# Mutating a nanobody against a bacterial C2H2-type domain-containing protein

The target is a bacterial C2H2-type domain-containing protein: MYKCPVCGYKGLEAPPYESGSPSFEICPSCGTEFGYDDAETDHATLRHVWIEAGAKWWSSSTCPPPGWNPYEQLREAKLPSN

The starting nanobody, numbered sequentially along its chain: QVQLVESGGGLVQTGGSLRLSCAASGRTDIIRTMGWFRQAPGKEREFVSSINWDDGSTFYANSVKGRFTISRDNAKNTVYLQMNSLKAEDTAVYYCAASKFNYSPGFGYVVKLYWGQGTQVTVSS

In silico complex, binder last:
């Protein structure tokens, strides 16, 4: 399992990038599709947009892990929450 | 991967009403926000209205508050813009837009959007 560089979610199935190649995986927490959404927008900007929109669980087909808190997720990943 | 098709544009007199529709197809499961922009001749494209999928929150540009209403069809991937009390300054090409992210009024559109081809609205005196 791999960490999302945008929101700190730890359950990615692939590394976002491997040898410069994007995974095209969509993080279920923040909705970032690696190779598409981050092609022209950096991860810090995508994080800011997600937080300002309420840091909501993005996926409609999966549930957040039990006890999921987006601000705890950011803190544990040492990512800014503001 | 997301296609947006607008309809409902046309010619209307000042004070009249029009209802625009935008139907989404393709990867509609990724859509979290839909909305409307407009572009008048010689002007930059400007935000008109948006609606968030998750909680139904709506946002409006100050120039259209109280006159325009955005709504969605719960059974379809379709949004509507009811435009009442139309003025000459509302004349523009109206574009449907969609995002995989929720918006707040303070963000603008710093991330990629999906765009329709536009529908002309002309308000004559």
């Amino acid at each position: 399992m791999y960490k999302c560089p945008v929101c700190g979610y730890k359950g990615l199935e692939a590394p976002p990038y491997e040898s410069g190649s994007p995974s095209f995986e969509i993080c279920p927490s923040c909705g970032t599709e690696f190779g598409y959404d981050d092609a022209e927008t950096d991860h810090a900007t995508l994080r800011h947009v997600w937080i300002e929109a309420g840091a909501k669980w993005w996926s409609s087909s999966t549930c957040p892990p039990p006890g999921w808190n987006p601000y705890e997720q950011l803190r544990e990943a040492k990512l800014p929450s503001n | 991967q997301v296609q947006l098709v607008e309809s409902g544009g046309g010619l209307v007199q000042t004070g009249g009403s029009l209802r625009l529709s935008c139907a989404a197809s393709g990867r509609t499961d990724i859509i979290r926000t839909m909305g409307w922009f407009r572009q008048a001749p010689g002007k930059e494209r400007e935000f008109v209205s948006s609606i968030n999928w998750d909680d139904g929150s709506t946002f409006y540009a100050n120039s259209v508050k109280g006159r325009f209403t955005i709504s969605r069809d719960n059974a379809k991937n379709t949004v509507y813009l009811q435009m009442n009390s139309l003025k000459a300054e509302d004349t523009a090409v109206y574009y449907c837009a969609a995002s995989k992210f929720n918006y707040s009024p303070g963000f603008g559109y710093v991330v990629k959007l999906y765009w329709g081809q536009g529908t002309q609205v002309t308000v004559s005196s």

Every structure and binding outcome here is computed rather than measured.

## V111K and Y114W

In the binder's CDR3 loop, V111 grazes target L46 and V49, while Y114 hydrogen-bonds to and rests against target Y36. Could V111K with Y114W weaken the interaction?

Result: Yes, weaker binding is predicted, with no reliable pose. A charge beside hydrophobic residues or the lost tyrosine hydroxyl may be responsible. The starting design remains the parent sequence, which only an improved mutant replaces.

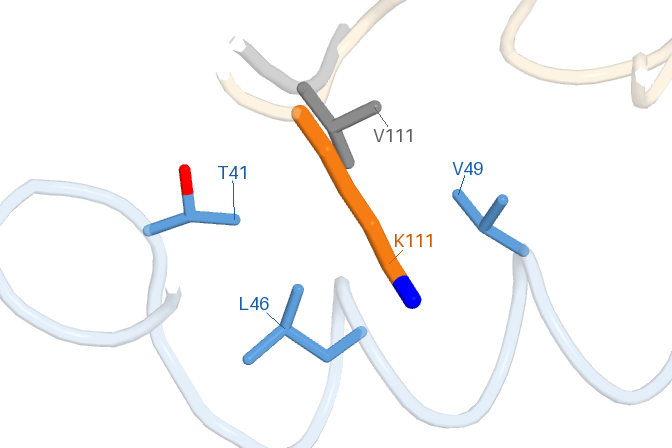
V111K near target T41, L46 and V49, with the old side chain gray, the new one orange and target residues blue. These views use one predicted model apiece and draw its polar contacts as dashes; a bond that most other predictions lack is treated as absent in the text.

## F101H

F101 in CDR3 lies against target G31 and D37. If the binder carried F101H, would binding get stronger?

Result: No, it is predicted to weaken instead. The mutant cannot be placed confidently, but the smaller, more polar histidine probably fills this site less well.

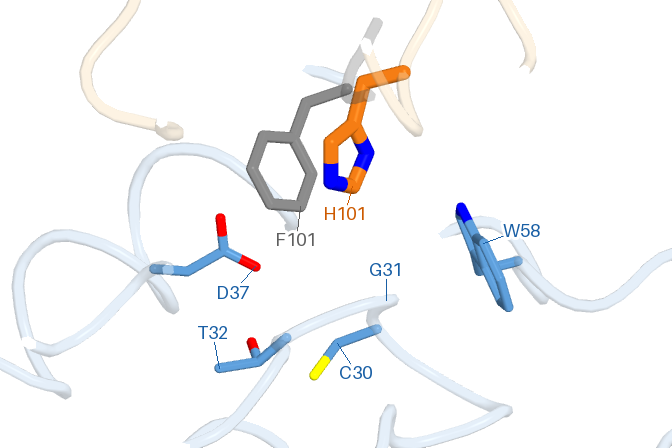
F101H beside target C30, G31, T32, D37 and W58.

## R32N, N102G, F107I and K112Q

R32 in CDR1 leans on target W58 and hydrogen-bonds to its backbone. In CDR3, N102 skims target A53 and K56, F107 has no steady partner, and K112 meets target Y36. Would you expect these four mutations to destabilise the complex?

Result: Yes, the predicted destabilisation is large. No dependable pose emerges. Asparagine may be too short to reach target W58, though no mutation can be singled out.

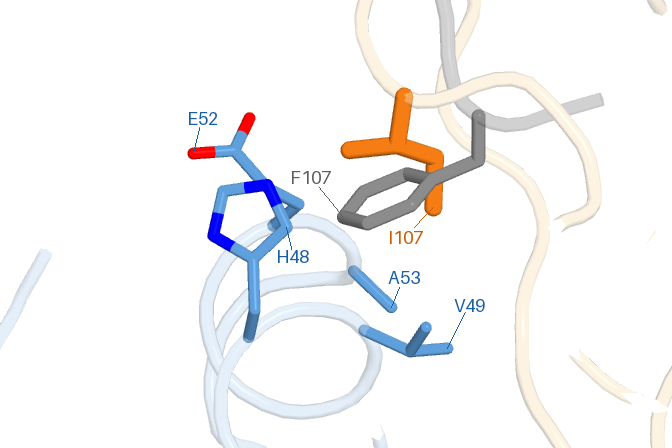
F107I near target H48, V49, E52 and A53.

## D29S

D29 in CDR1 only brushes target S60. Does D29S impair binding?

Result: No, predicted binding is left intact. Serine makes no lasting contact, suggesting a peripheral position, while binder V111 settles against target V49. The mutation is not kept.

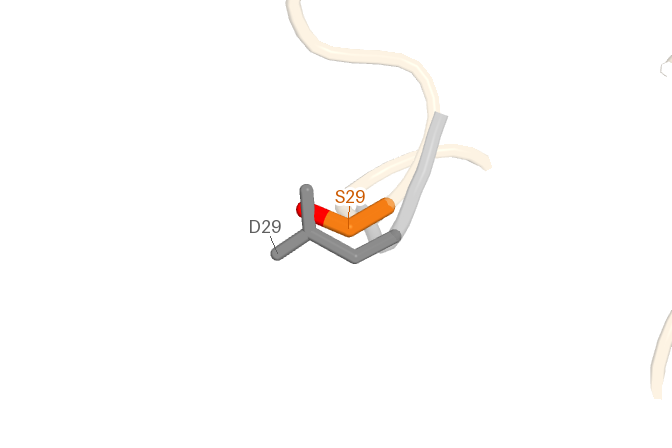
D29S, with no target residue close enough to draw.

## K100F and F107Y

K100 in CDR3 forms salt bridges with target E33 and D37, hydrogen-bonds with G31 and W58, and packs against D37 and W58. Binder F107 has no stable contact. Could K100F with F107Y weaken the interaction?

Result: Yes, it is predicted to weaken greatly, and the pose is uncertain. Phenylalanine cannot pair with the target's acids, making K100F the likelier cause, although it is not tested alone.

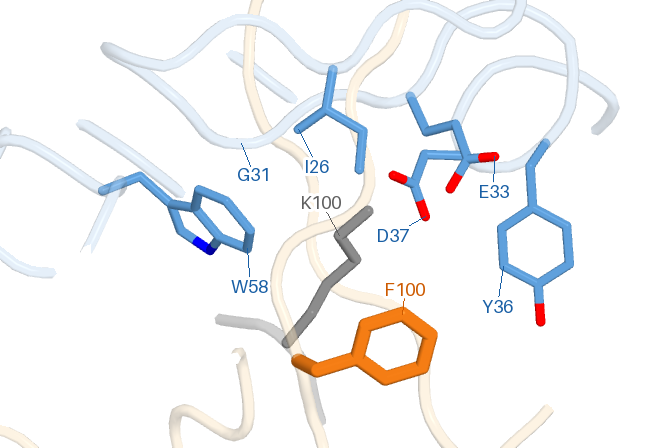
K100F laid onto the earlier pose, with target I26, G31, E33, Y36, D37 and W58.

## V110N

V110 in CDR3 lightly touches target T41 and T45. If the binder carried V110N, would binding get stronger?

Result: No, it is expected to stay about the same. N110 gains a backbone hydrogen bond to target T41, without evident benefit. The parent sequence stands.

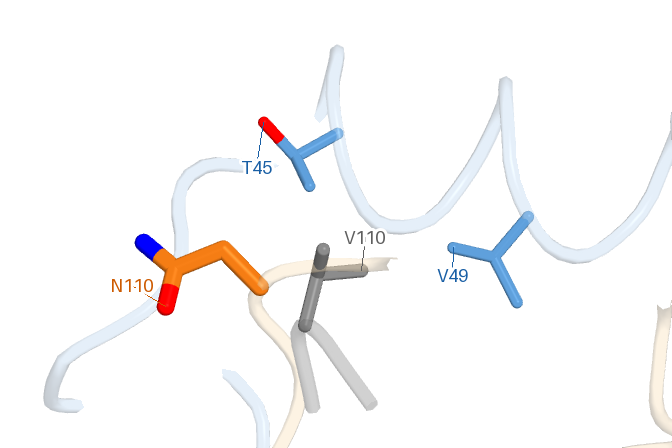
V110N near target T45 and V49.

## F107M, V111L, K112R and L113D

Binder V111 grazes target L46 and V49, and binder K112 rests on target Y36; CDR3's F107 and L113 lack steady partners. Would you expect these mutations to destabilise the complex?

Result: Yes, the modelled complex is destabilised and has no trustworthy pose. One possibility is that the new aspartate suits this acidic surface poorly.

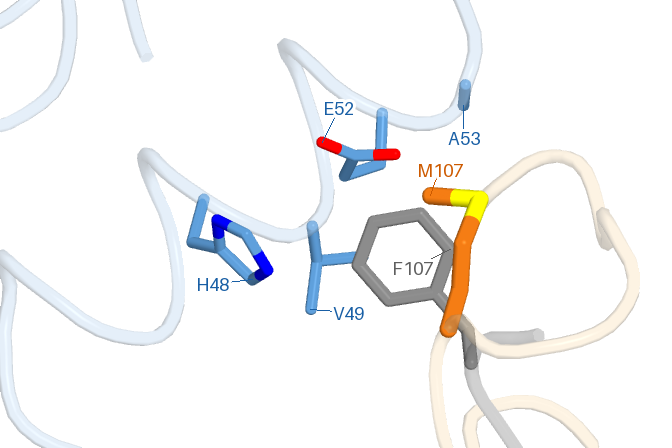
F107M laid onto the earlier pose, with target H48, V49, E52 and A53.

## R32K and F107L

Binder R32 holds target W58 through packing and a hydrogen bond, while binder F107 is unengaged. Does R32K with F107L impair binding?

Result: No, computed binding is similar, and neither mutation is kept. K32 preserves the hold on target W58 and hydrogen-bonds to S60, while binder L107 meets target H48, V49 and E52. Losses may offset this: binder D54's salt bridge to target K56, and binder K100's packing against target W58.

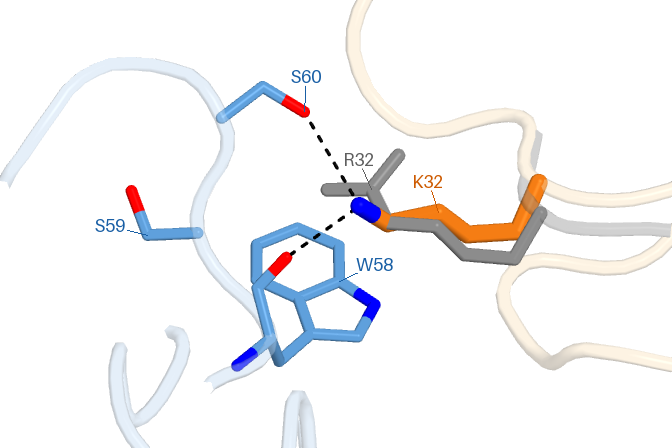
R32K beside target W58, S59 and S60.

## R32K and F107E

Again, binder R32 grips target W58, and binder F107 has no firm contact. Could R32K with F107E weaken the interaction?

Result: Unlikely; predicted binding stays similar, so the parent sequence remains. The pose shifts, but K32 still holds target W58, suggesting that lysine can replace arginine here. Binder E107 finds no partner, which may explain why its charge is tolerated.

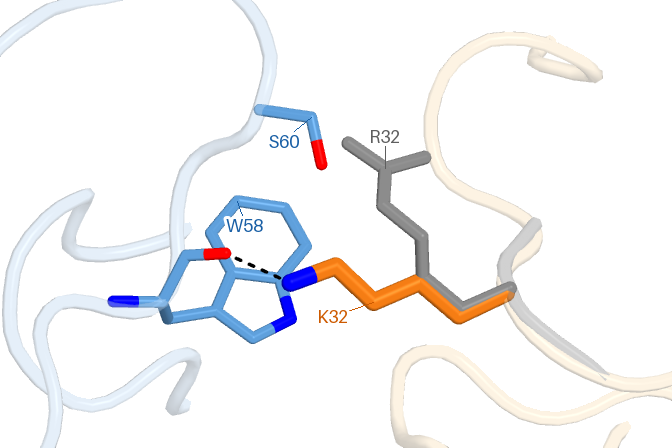
R32K near target W58 and S60, with the old binder laid onto the new pose.

## W53G, F101W, Y109D and K112R

Binder F101 contacts target G31 and D37, and binder K112 contacts target Y36. Neither W53 in CDR2 nor Y109 in CDR3 engages steadily. If the binder carried these mutations, would binding get stronger?

Result: No, it is predicted to weaken, leaving the pose unresolved. Tryptophan may be too bulky at position 101, but the other mutations could contribute.

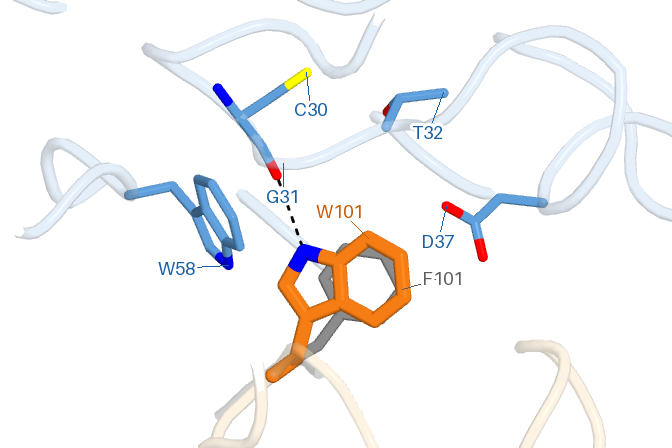
F101W beside target C30, G31, T32, D37 and W58.

## F107I

Binder F107 makes no consistent contact with the target. Would you expect F107I alone to destabilise the complex?

Result: No, the complex is predicted to be stabilised, and this mutant becomes the parent sequence. I107 nestles against target H48, V49 and E52, and binder V111 also meets V49, though binder K100 stops packing against target W58. A branched hydrophobic side chain seems to suit this helix. Leucine reaches the same residues without a gain when paired with R32K, so shape or context probably matters too.

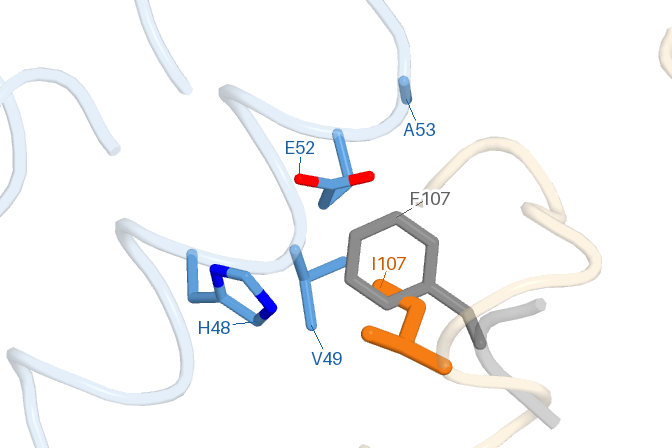
F107I beside target H48, V49, E52 and A53.

## F101H, I107G, V111L and K112R

Binder F101 now touches target G31, D37 and L46. Binder I107 and V111 lie along the helix around target V49, and binder K112 meets target Y36. Do these mutations impair binding?

Result: Yes, predicted binding is impaired. In a shifted pose, L111 reaches target G31 and D37, and R112 engages target Y36 and D37. Binder H101 and G107 both disengage, which plausibly outweighs those gains.

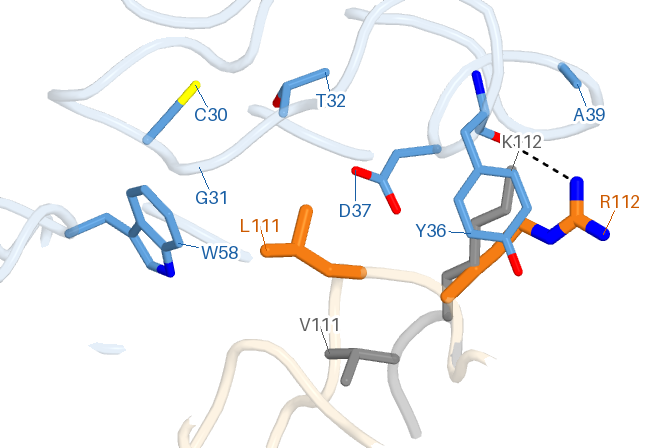
V111L and K112R near target G31, Y36, D37 and W58, with the old binder laid onto the new pose.

## R27Y, D55T, V111E and Y114M

R27 in CDR1 forms a salt bridge with target E33, and D55 in CDR2 brushes target K56. Binder V111 and Y114 rest on target V49 and Y36, respectively. Could these mutations weaken the interaction?

Result: Yes, a large loss is predicted, with no convincing pose. Removing a salt bridge and an aromatic contact while putting a charge beside a valine may all contribute.

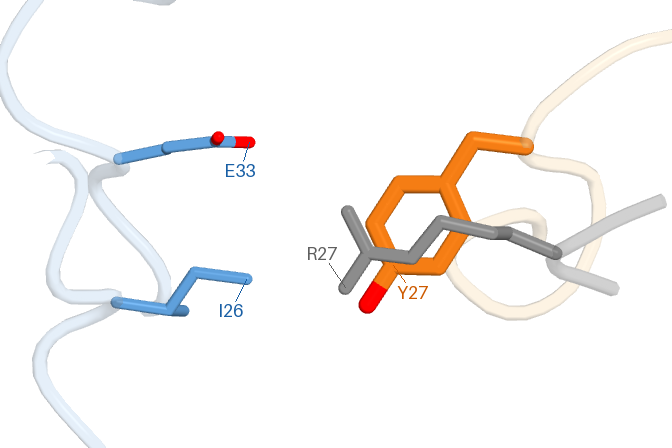
R27Y near target I26 and E33.

## K112R

Binder K112 lies against target Y36. If the binder carried K112R alone, would binding get stronger?

Result: No, modelled binding stays about the same, and the mutation is set aside. Arginine keeps the packing and adds a hydrogen bond to the backbone of target Y36. Either long, basic side chain appears adequate.

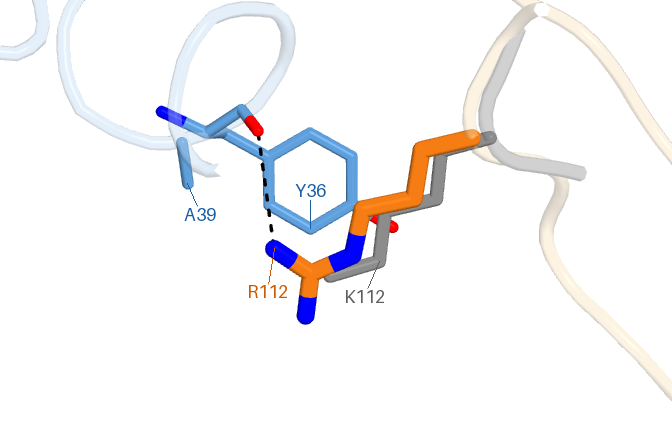
K112R beside target Y36 and A39.

## R27S and I30P

In CDR1, R27 pairs with target E33, and I30 presses against target W58. Would you expect R27S with I30P to destabilise the complex?

Result: Yes, severe destabilisation is predicted, and the binder's placement is unclear. Serine cannot form the salt bridge, and proline may distort the loop; their effects cannot be separated.

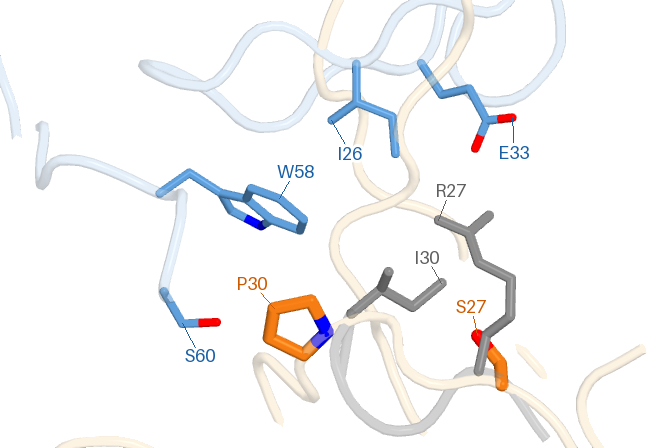
R27S and I30P laid onto the earlier pose, with target I26, E33, W58 and S60.

## V111L and L113P

Binder V111 sits against target V49, while binder L113 has no regular partner. Does V111L with L113P impair binding?

Result: No, predicted binding improves, and both mutations join the parent sequence. The pose shifts: L111 meets target D37, and P113 makes a backbone hydrogen bond to target Y36. Binder I30 and K100 reach target I26, while binder K100 and F101 stop packing against target D37. Proline may stiffen CDR3 in a useful shape, though neither mutation is tested alone.

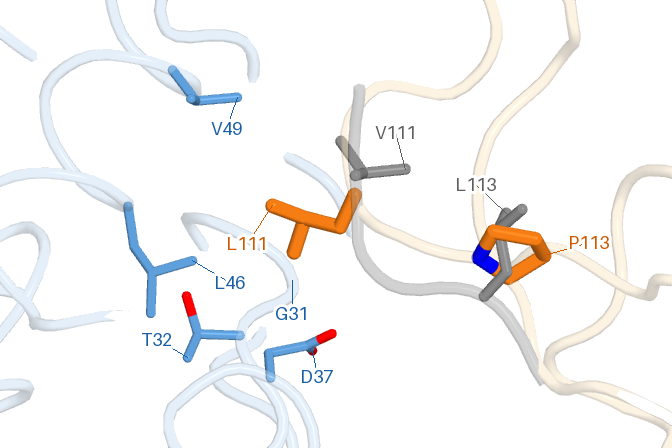
V111L and L113P near target G31, D37, L46 and V49, with the old binder laid onto the new pose.

## W53G and F101H

Binder W53 remains unengaged, while binder F101 now lies against target G31 and W58. Could W53G with F101H weaken the interaction?

Result: Yes, it is predicted to weaken. G53 makes no steady contact, and H101 keeps target G31 but loses W58. Poorer aromatic packing is a plausible cause, consistent with F101H alone.

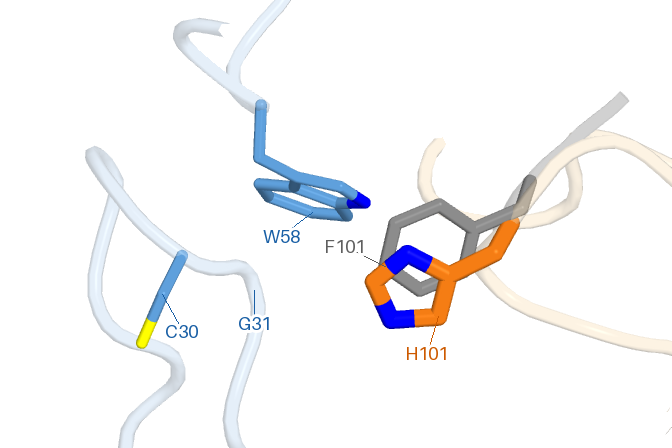
F101H beside target C30, G31 and W58.

## M34A, P105S, G106L and K112R

M34 in CDR1 and P105 and G106 in CDR3 lack stable contacts. Binder K112 rests on target Y36 and hydrogen-bonds to its backbone. If the binder carried these mutations, would binding get stronger?

Result: Yes, stronger binding is predicted, and all four are carried forward. Binder L106 reaches target V49, binder Y103 covers target V49 and A53, and binder V110 gains a backbone hydrogen bond to target T41. R112 keeps lysine's contacts, while A34 and S105 stay unengaged. Fuller coverage of the helix may outweigh some packing lost elsewhere, but no single mutation can be credited.

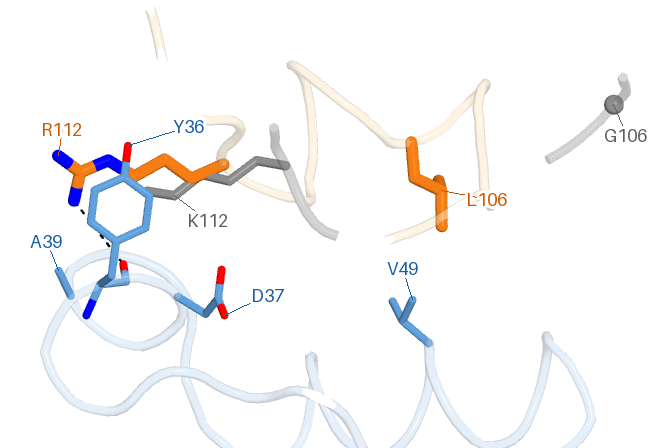
K112R and G106L near target Y36, D37, A39 and V49.

## Y103M, V110L, L111F and Y114G

Binder Y103 and L111 lie against the helix at target V49, and binder V110 bonds to target T41. Binder Y114 hydrogen-bonds to target E33 and leans on Y36. Would you expect these mutations to destabilise the complex?

Result: Yes, the computed complex is far less stable. The pose shifts, and although L110 finds target V49, M103 only skims target A53. Binder F111 and G114 disengage, and binder Q1 loses its bonds to target F24 and E33. Losing both tyrosines may account for much of the drop.

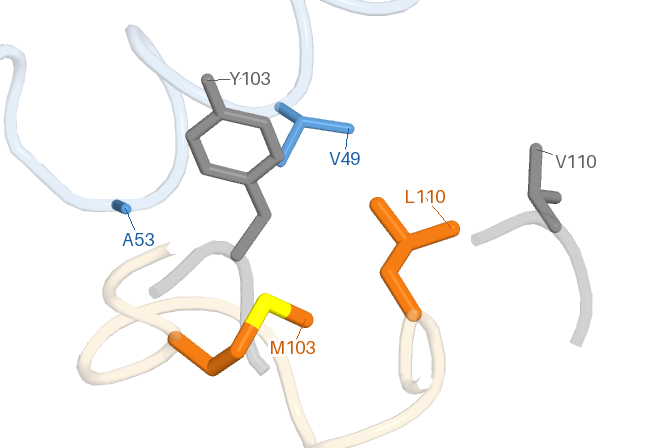
V110L and Y103M near target V49 and A53, with the old binder laid onto the new pose.

## What the target wants from a binder

The best design carries M34A, P105S, G106L, F107I, V111L, K112R and L113P. It is predicted to bind far better than the start, with a confidently modelled interface.

Its sequence: QVQLVESGGGLVQTGGSLRLSCAASGRTDIIRTAGWFRQAPGKEREFVSSINWDDGSTFYANSVKGRFTISRDNAKNTVYLQMNSLKAEDTAVYYCAASKFNYSSLIGYVLRPYWGQGTQVTVSS

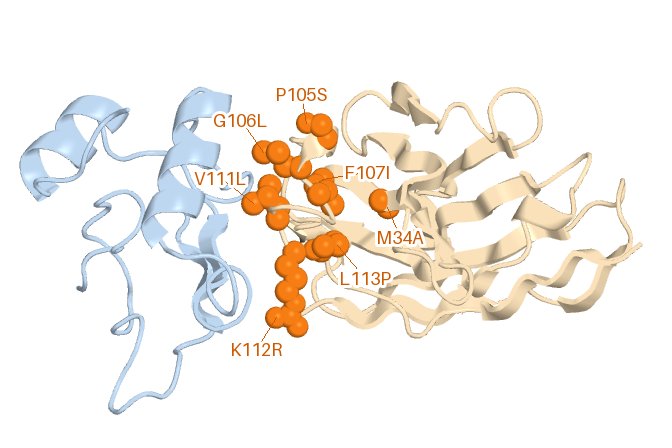
The final complex, with the target pale blue, the binder pale orange and side chains that differ from the start as orange spheres.

The predictions favor lysine at binder position 100, pairing with target E33 and D37, and phenylalanine at 101, against target G31, D37 and W58. Target W58 is also served by isoleucine at binder position 30 and arginine or lysine at 32. Around target Y36, the favored binder has a long basic residue at 112, proline at 113 and tyrosine at 114, which joins binder Q1 in bonding to target E33.

The helix around target V49 appears to prefer hydrophobic cover, supplied by binder Y103, L106 and L111. Isoleucine at 107 improves predicted binding when introduced, although it is not a steady contact in the final model.

The predictions disfavor histidine at 101. More tentatively, since these mutations occur only in combinations, they argue against a charge at 111 and against replacing binder R27, I30, K100, Y103 or Y114.